Client: The target is a DUF2591 domain-containing protein from Nitrosomonadaceae, and the binder is an antibody Fv with one heavy and one light chain. Here are the sequences.
Target: MKVSELKDELLDYWVAKASDIAEVHVVDSNCLVNGSRWKPSVDWAQGGPIIEREGINLSHSLEPGSEHCTAYMRSGRHRQKGLTPLIAAMRCYVDFKFGDAVTD
Starting design, heavy then light: VH: QVQLVQSGAEVRKPGASVTVSCKTSGYTFTDFQIVWVRQAPGQGLEWMGVISRDDENNYFAQKFKGRVTLTRDTSTSTVFMELSSLRSDDTAIYYCARKAVLRYGKSLIEAYVFWGQGTLVTVSS VL: DIVMTQSPLSLPVTPGEAASISCRSSQSLLSLNGYSFLDWYLQKPGQSPQLLIYLESKRFTGVPHRFSGSGSGTEFTLKISRVEAEDVGVYYCMQSLGLPTFGQGTKVEIK

The predicted pose of the binder on its target:
Amino acid sequence: MKVSELKDELLDYWVAKASDIAEVHVVDSNCLVNGSRWKPSVDWAQGGPIIEREGINLSHSLEPGSEHCTAYMRSGRHRQKGLTPLIAAMRCYVDFKFGDAVTD
Amino acid sequence: QVQLVQSGAEVRKPGASVTVSCKTSGYTFTDFQIVWVRQAPGQGLEWMGVISRDDENNYFAQKFKGRVTLTRDTSTSTVFMELSSLRSDDTAIYYCARKAVLRYGKSLIEAYVFWGQGTLVTVSS
Amino acid sequence: DIVMTQSPLSLPVTPGEAASISCRSSQSLLSLNGYSFLDWYLQKPGQSPQLLIYLESKRFTGVPHRFSGSGSGTEFTLKISRVEAEDVGVYYCMQSLGLPTFGQGTKVEIK
């Protein structure tokens, strides 16, 4: 599966894998870490620390009707887009750890 | 086919250290964590720890902290478990295992599907 | 740590009879959608453990339908409807809510 296609609980699952979290599960569209809700792609309290720690850059496109947020590493590599800054950043993080595709 | 092949049986005296290796094949080594589980004679399974992908986030059961070291060699696709300050009650079969992702509807559950054959470590005076 | 307690620890059975193994956790293993983070493993004599049941009640691929799991958030049961000779071994429950812990095991043997 392409990282650019990851969304919702599947994106959040792979962010947990990228972070080497020991126990992560997806149960009926809920990504759970130690039994608690894990949503770094929508919750700034969870995704923000990843952005800060990893030094993820964000930019916005003016083009309407597209995924207008772009994220990339300081090297300019692992570029990913998203409808929100968190989605773009979390895809960028997964790309950084696993490349642009992950095993289904 | 995913395979985990462990090193052979070891005999040690109390106070020594032992290293058990787990050579992996059939998957991209860096994509999955390896866990270690042991089983004393006539006793149950005991989860020991997991080696993270970046070595900075290894997790250990509290009982083993400070005595277990987990390392890897990416060039040989091998994980190493070292147990130090051995005691007679460390006599056990040591297993390496890898999780598989199990799909059920919209759920993704990880469970220990792939196991090494086990390595007997005997600690005796 | 989450403590897992199994009973009985030894279970002699006659082939063709049903068997029932219980597992209790020191805290709820329940997920948001009503499934529990509880797995069952079988270790046949001289073999490595093998997965039987995950997420409380889901059979792993290739596991015979005579195996079934059920439970609540803290109490769980593995049933074997008709024990066969190949079912001999030690059965373990394991929780995966936190860092994993196993029950003590239940040895099933032919009497």
What is this target, and where is the site?

Consultant: It is a bacterial protein with a domain of unknown function. The modelled site combines a helix face (Leu10 to Ser19), an acidic turn at Asp20, the strand from Glu23 to Val27, the loop from Asp28 to Arg37, and the tail from Lys97 to Asp104. It is a greasy strand with charges on both sides. Everything here, contacts and rankings alike, is a structure prediction model's opinion of the interface and not a laboratory measurement. Residues are numbered sequentially along each chain.

Client: The first design has four changes: heavy Ser52Arg in CDR-H2, heavy Ser107Gly in CDR-H3, and light Leu97Tyr and Gly98Arg in CDR-L3. What happens?

Consultant: The starting design has no reliably placed interface, so the old contacts are unknown. The group is predicted to be deleterious, and the start remains the best design so far. The new residues cannot be placed reliably either, so the contacts don't explain the result.

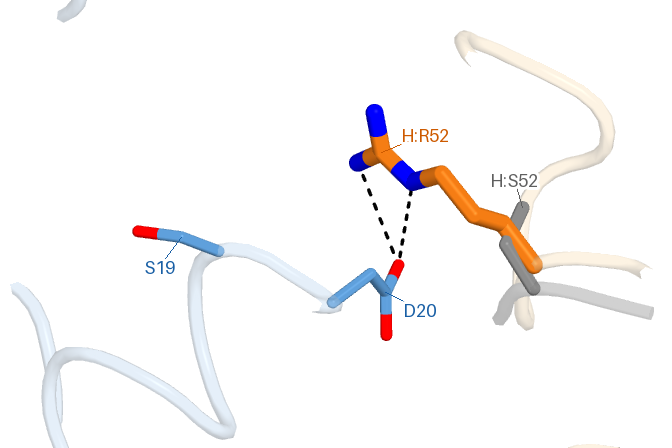
Heavy Ser52Arg near target Ser19 and Asp20, with the old side chain in gray, the new one in orange and the target in blue. These views use one predicted model apiece and draw its polar contacts as dashes; the text follows the consensus of the predictions, so the two can differ.

Client: Next, from the same start, heavy Arg53Leu in CDR-H2 and heavy Leu108Ile in CDR-H3?

Consultant: Again there are no dependable contacts to compare. The pair scores below the start and is dropped. Arg53Leu removes a positive charge and Leu108Ile only reshapes a greasy side chain, but this design cannot separate them.

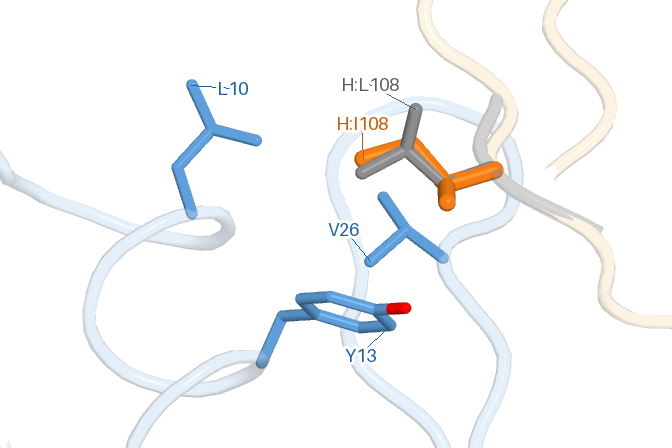
Heavy Leu108Ile near target Leu10, Tyr13 and Val26.

Client: And heavy Leu108Ile alone?

Consultant: Position 108 still has no reliable placement. Alone, the change is predicted to be neutral, and the start is kept. Leucine and isoleucine are similar in size and greasiness, so that is unsurprising. It also suggests that losing Arg53 accounts for most of the previous drop.

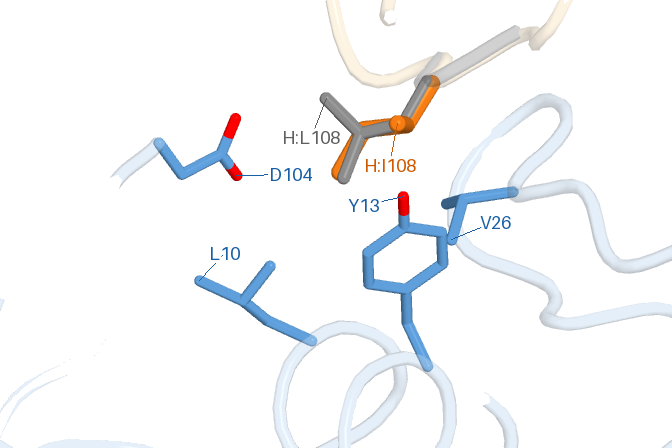
Heavy Leu108Ile near target Leu10, Tyr13, Val26 and Asp104.

Client: Now a single change in CDR-H1, heavy Asp31His?

Consultant: Asp31 has no dependable contact to lose. The change is predicted to be beneficial, and His31 is carried forward. Its side chain now hydrogen-bonds to the backbone of target Phe98 and lies against Phe98 and Val102. An aromatic ring probably suits this greasy patch better than a charged carboxylate.

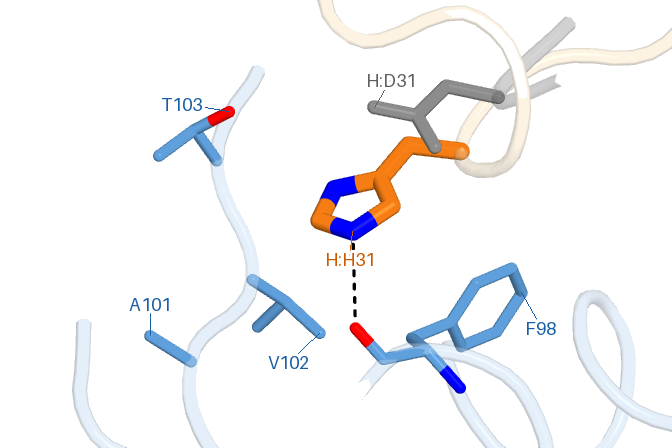
Heavy Asp31His near target Phe98, Ala101, Val102 and Thr103.

Client: On top of His31, heavy Tyr112Asn in CDR-H3, with light Ser31Thr and Tyr35Leu in CDR-L1 and light Leu97Ala in CDR-L3?

Consultant: Tyr112 hydrogen-bonds to target Glu23. Light Tyr35 rests on Val27 and Asp28 and hydrogen-bonds to Asp28, while Ser31 and Leu97 make only slight contact around Asn34 and Gly35. The group comes out behind in the prediction and is dropped. None of the new residues is reliably placed. Leucine at 35 cannot hydrogen-bond to Asp28 through its side chain, which may contribute, but the four changes are not separated.

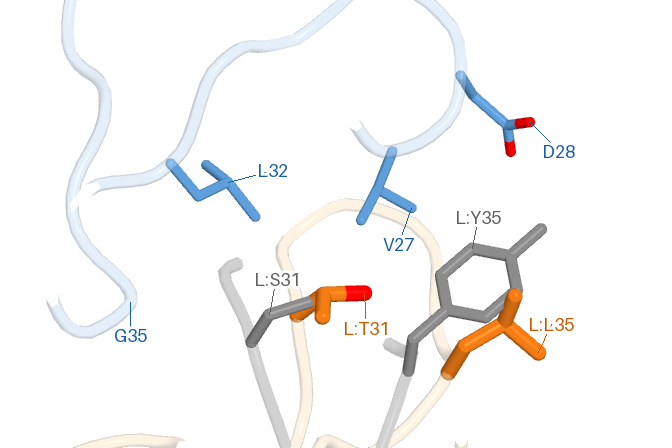
Light Ser31Thr and Tyr35Leu near target Val27, Asp28, Leu32 and Gly35.

Client: Light Leu32Glu in CDR-L1, by itself?

Consultant: Leu32 grazes target Gly35, Ser36 and Arg37. The change is predicted to be neutral, so it is not adopted. Yet Glu32 gains a salt bridge with Arg37, a side-chain hydrogen bond to that residue's backbone, and a backbone-to-backbone bond with Gly35. The opposite charges match, but the extra contacts bring no expected gain on their own.

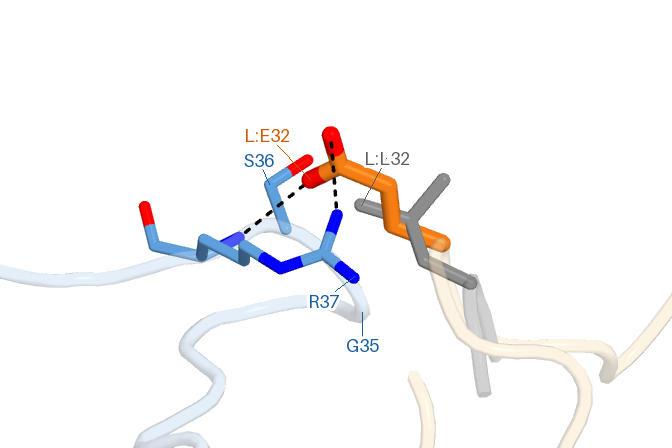
Light Leu32Glu near target Gly35, Ser36 and Arg37.

Client: The same Leu32Glu, now with light Asn33Leu, light Pro100Ser in CDR-L3 and heavy Asp54Asn in CDR-H2?

Consultant: Asp54 pairs with target Lys97 but sits near Asp20, which is also negative. Asn33 hydrogen-bonds to the backbone of Val27, and Pro100 touches Glu23. Together the four changes are superior by the score, and all are carried forward. Leu33 now lies against Val27, Asn30 and Leu32, Ser100 hydrogen-bonds to Glu23, and Asn54 keeps only light contact. Relief of the Asp54–Asp20 repulsion may help, though no single change can take the credit.

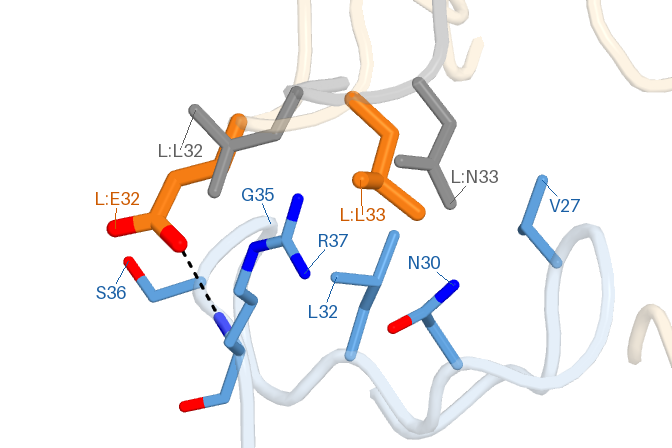
Light Leu32Glu and Asn33Leu near target Val27, Asn30, Leu32, Gly35, Ser36 and Arg37.

Client: Heavy Ser107Val in CDR-H3?

Consultant: The Ser107 side chain hydrogen-bonds to the backbone of target Asp28. Valine is expected to hurt, and serine stays. Val107 touches Val27 instead, while neighbouring Lys106 loses its contacts with Asp28 and Ser29. Valine's side chain cannot hydrogen-bond, which probably matters here.

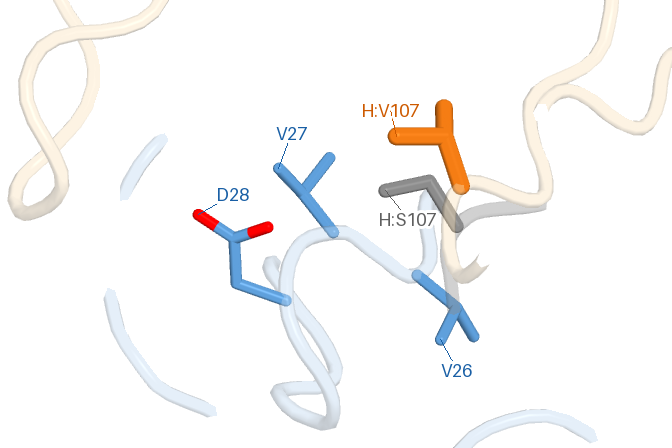
Heavy Ser107Val near target Val26, Val27 and Asp28.

Client: Does a longer greasy side chain, heavy Ser107Leu, behave differently?

Consultant: The same serine bond to Asp28 is at stake. Leucine also scores below the best design so far and is dropped. It reaches Val27, and Leu108 gains contact with Tyr13, but the Lys106 contacts vanish again. Added greasy contact apparently doesn't repay the lost polar ones.

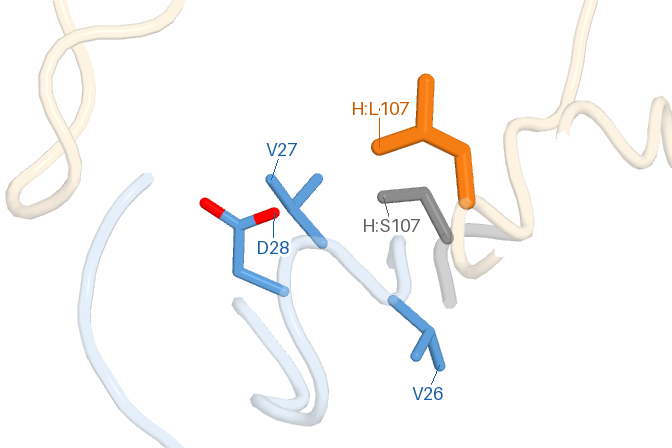
Heavy Ser107Leu near target Val26, Val27 and Asp28.

Client: Heavy Ser107Lys, with heavy Ile109Thr and light Ser96Asn in CDR-L3?

Consultant: Besides the serine bond, Ile109 lies against target His25, and light Ser96 lightly touches Glu23 and His25. This group is predicted to be strongly deleterious and is rejected. The changed residues lose any reliable placement. Thr109 is smaller and more polar than isoleucine, a plausible handicap, but the shares can't be divided.

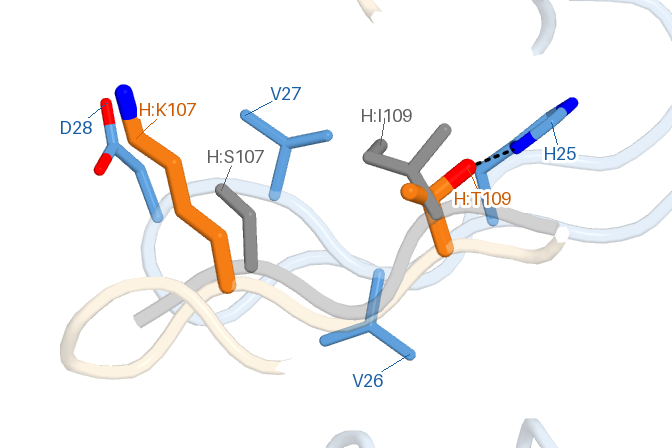
Heavy Ser107Lys and Ile109Thr near target His25, Val26, Val27 and Asp28.

Client: Heavy Ser107Ala together with light Leu97Arg?

Consultant: Ser107 holds the Asp28 backbone, and light Leu97 rests on target Asn34. The pair is inferior by the score, so neither is kept. Ala107 touches Val27, Arg97 shifts to Gly35, and the Lys106 contacts disappear once more. Alanine also lacks a side-chain hydrogen bond, which may explain part of the loss.

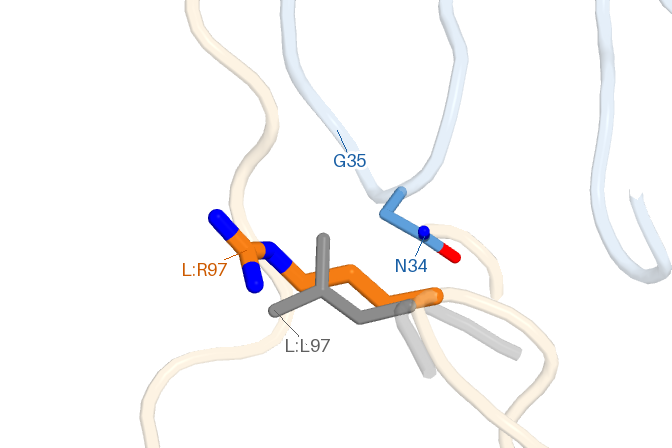
Light Leu97Arg near target Asn34 and Gly35.

Client: Heavy Thr28Ile in CDR-H1, with heavy Leu108Ala and Glu110Asp in CDR-H3?

Consultant: Thr28 only brushes target Thr103. Leu108 lies against Val26 and shares a backbone-to-backbone bond with it. Glu110 hydrogen-bonds to Tyr13, rests against it, and forms a salt bridge with Lys17. The trio comes out behind and is dropped. Most contacts survive, but Asp110 no longer rests against Tyr13. Smaller side chains at 108 and 110 may fill the site less well, though the changes are not separated.

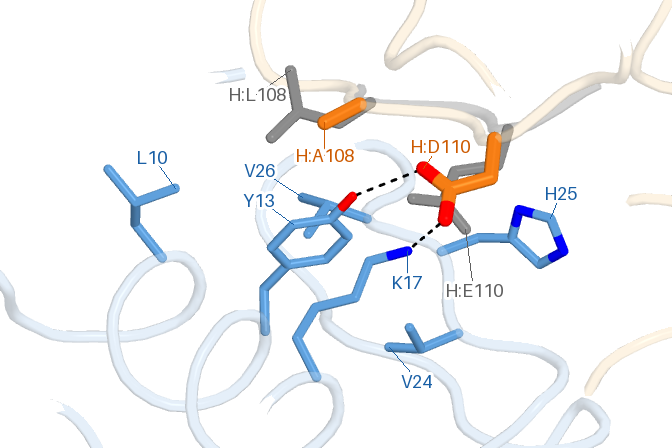
Heavy Leu108Ala and Glu110Asp near target Leu10, Tyr13, Lys17, Val24, His25 and Val26.

Client: Heavy Tyr104Arg in CDR-H3 with light Gly98Lys in CDR-L3?

Consultant: Tyr104 has no lasting contact with the target, and Gly98 only skims Glu23 and Asn34. The pair is predicted to be beneficial, and both changes are carried forward. The listed contacts are the same afterwards, so they don't explain the gain. Added positive charge near an acidic residue such as Glu23 is one possibility.

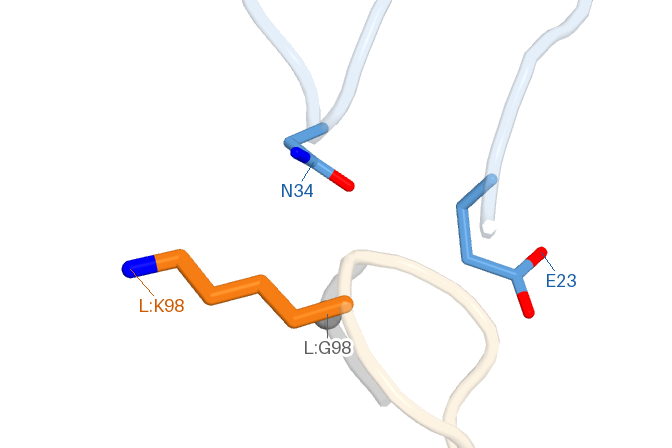
Light Gly98Lys near target Glu23 and Asn34.

Client: Heavy Phe32His in CDR-H1, Glu56Gly in CDR-H2 and Leu108Ile in CDR-H3?

Consultant: Phe32 barely meets target Lys17, Glu56 has no lasting contact, and Leu108 sits on Val26. The trio scores above the best design so far, and all three are kept. The His32 side chain hydrogen-bonds to the backbone of Asp104, and Ile108 adds Tyr13 to its contacts. Some contacts of His31 and Lys106 are lost. A polar ring may suit Asp104 better than phenylalanine, but the credit is shared.

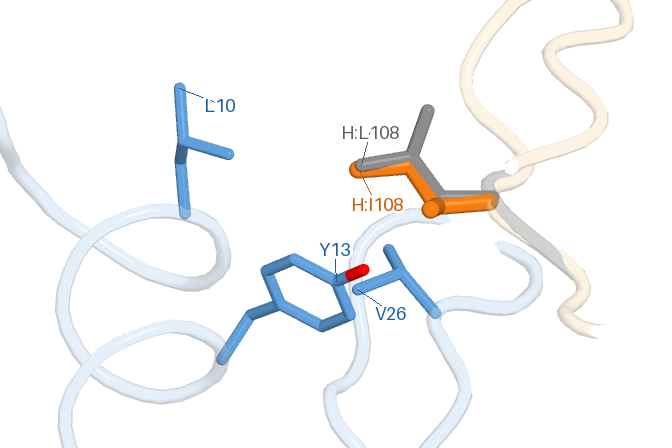
Heavy Leu108Ile near target Leu10, Tyr13 and Val26.

Client: Heavy Arg53Tyr and Asn54Tyr in CDR-H2, heavy Ile108Thr in CDR-H3, and light Phe37Tyr in CDR-L1?

Consultant: The Arg53 side chain hydrogen-bonds to the backbone of target Lys17, and its own backbone bonds to Asp20. Asn54 hydrogen-bonds to the Lys97 backbone, Ile108 lies on Tyr13 and Val26, and light Phe37 on His25 and Leu32. The group scores far below and is rejected. Tyr53 has no lasting contact, Tyr54 leans on Lys97, Thr108 keeps its contacts, and Tyr37 loses Leu32. Losing the arginine's charge and reach is a likely factor, but not an isolated one.

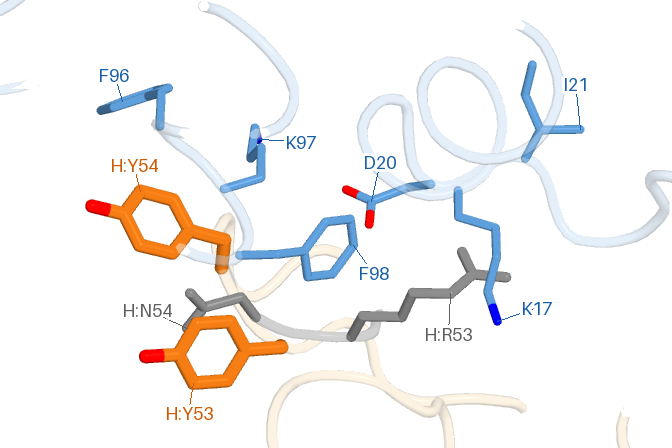
Heavy Arg53Tyr and Asn54Tyr near target Lys17, Asp20, Ile21, Phe96, Lys97 and Phe98.

Client: Heavy Thr30Trp and Gln33His in CDR-H1, with light Ser31Phe and Glu32Tyr in CDR-L1?

Consultant: Thr30 just meets target Phe98, Gln33 rests on Ala22, light Ser31 on Gly35, and light Glu32 holds Arg37 and Gly35. The four are expected to hurt badly, and none is kept. Trp30 gains nothing, His33 moves to Asp20, Phe31 to Leu32 and Tyr32 to Asn30. Tyrosine at light 32 cannot replace glutamate's charge pairing with Arg37, which may be part of the cost.

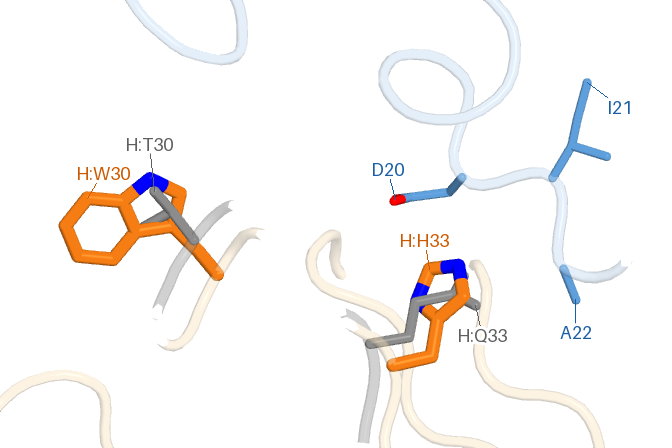
Heavy Thr30Trp and Gln33His near target Asp20, Ile21 and Ala22.

Client: A single change in CDR-H3, heavy Val101Pro?

Consultant: Val101 lies against target Asp104. Proline is predicted to be beneficial and is adopted. Pro101 keeps that contact, while Lys106 regains Asp28 and Ser29. Light Glu32 loses its salt bridge with Arg37 but still hydrogen-bonds to that residue's backbone. Proline is more rigid than valine, so it may steady the loop, though the contacts don't prove it.

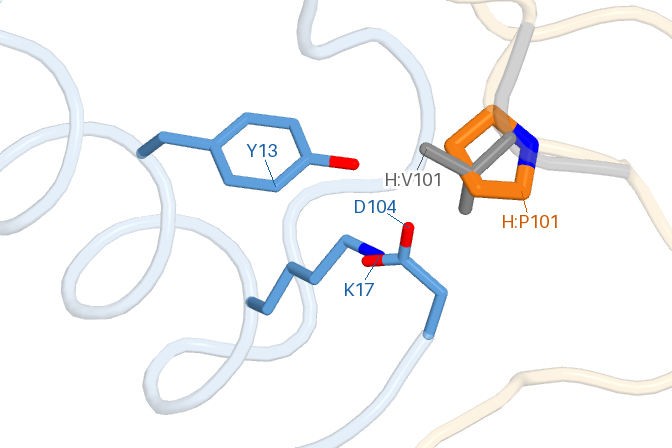
Heavy Val101Pro near target Tyr13, Lys17 and Asp104.

Client: Which design stands as the overall best?

Consultant: The one with Pro101. It carries heavy Asp31His, Phe32His, Asp54Asn, Glu56Gly, Val101Pro, Tyr104Arg and Leu108Ile, and light Leu32Glu, Asn33Leu, Gly98Lys and Pro100Ser. It is predicted to be far superior to the start, with a confidently modelled interface.
Final design, heavy then light: VH: QVQLVQSGAEVRKPGASVTVSCKTSGYTFTHHQIVWVRQAPGQGLEWMGVISRNDGNNYFAQKFKGRVTLTRDTSTSTVFMELSSLRSDDTAIYYCARKAPLRRGKSIIEAYVFWGQGTLVTVSS VL: DIVMTQSPLSLPVTPGEAASISCRSSQSLLSELGYSFLDWYLQKPGQSPQLLIYLESKRFTGVPHRFSGSGSGTEFTLKISRVEAEDVGVYYCMQSLKLSTFGQGTKVEIK

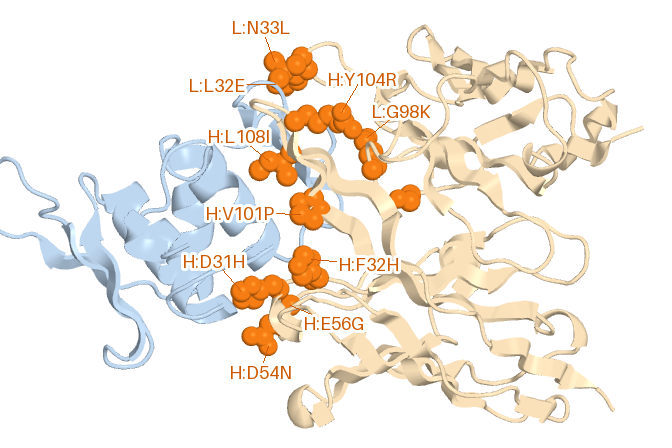
The whole final complex, with the target in pale blue, the binder in pale orange, and side chains that differ from the start as orange spheres.

Client: What does this target want from a binder?

Consultant: The predictions favor a CDR-H3 that runs along the strand. Position 107 wants a small polar serine: valine and leucine each lose alone, and glycine, alanine and lysine lose in groups. Position 108 favors leucine or isoleucine against Tyr13 and Val26, while alanine and threonine appear only in losing groups. Keep Ile109 on His25, and Glu110, which reaches both Tyr13 and Lys17.

In the other heavy loops, histidine at 31 suits the Phe98 patch, and His32 may suit Asp104. Arg53 looks important beside Asp20, since leucine and tyrosine both appear in losing groups. Avoid a negative charge at 54, with less certainty.

On the light chain, Tyr35 serves Asp28, Leu33 and Phe37 cover the greasy strand, and Glu32 meets the Arg37 loop, though Glu32 alone is neutral. Leu97 looks worth keeping, as tyrosine, alanine and arginine all sit in losing groups. Position 98 is unsettled: lysine is in a winning pair, arginine in a losing group. Above all, avoid trading well-placed polar contacts for bulk or grease.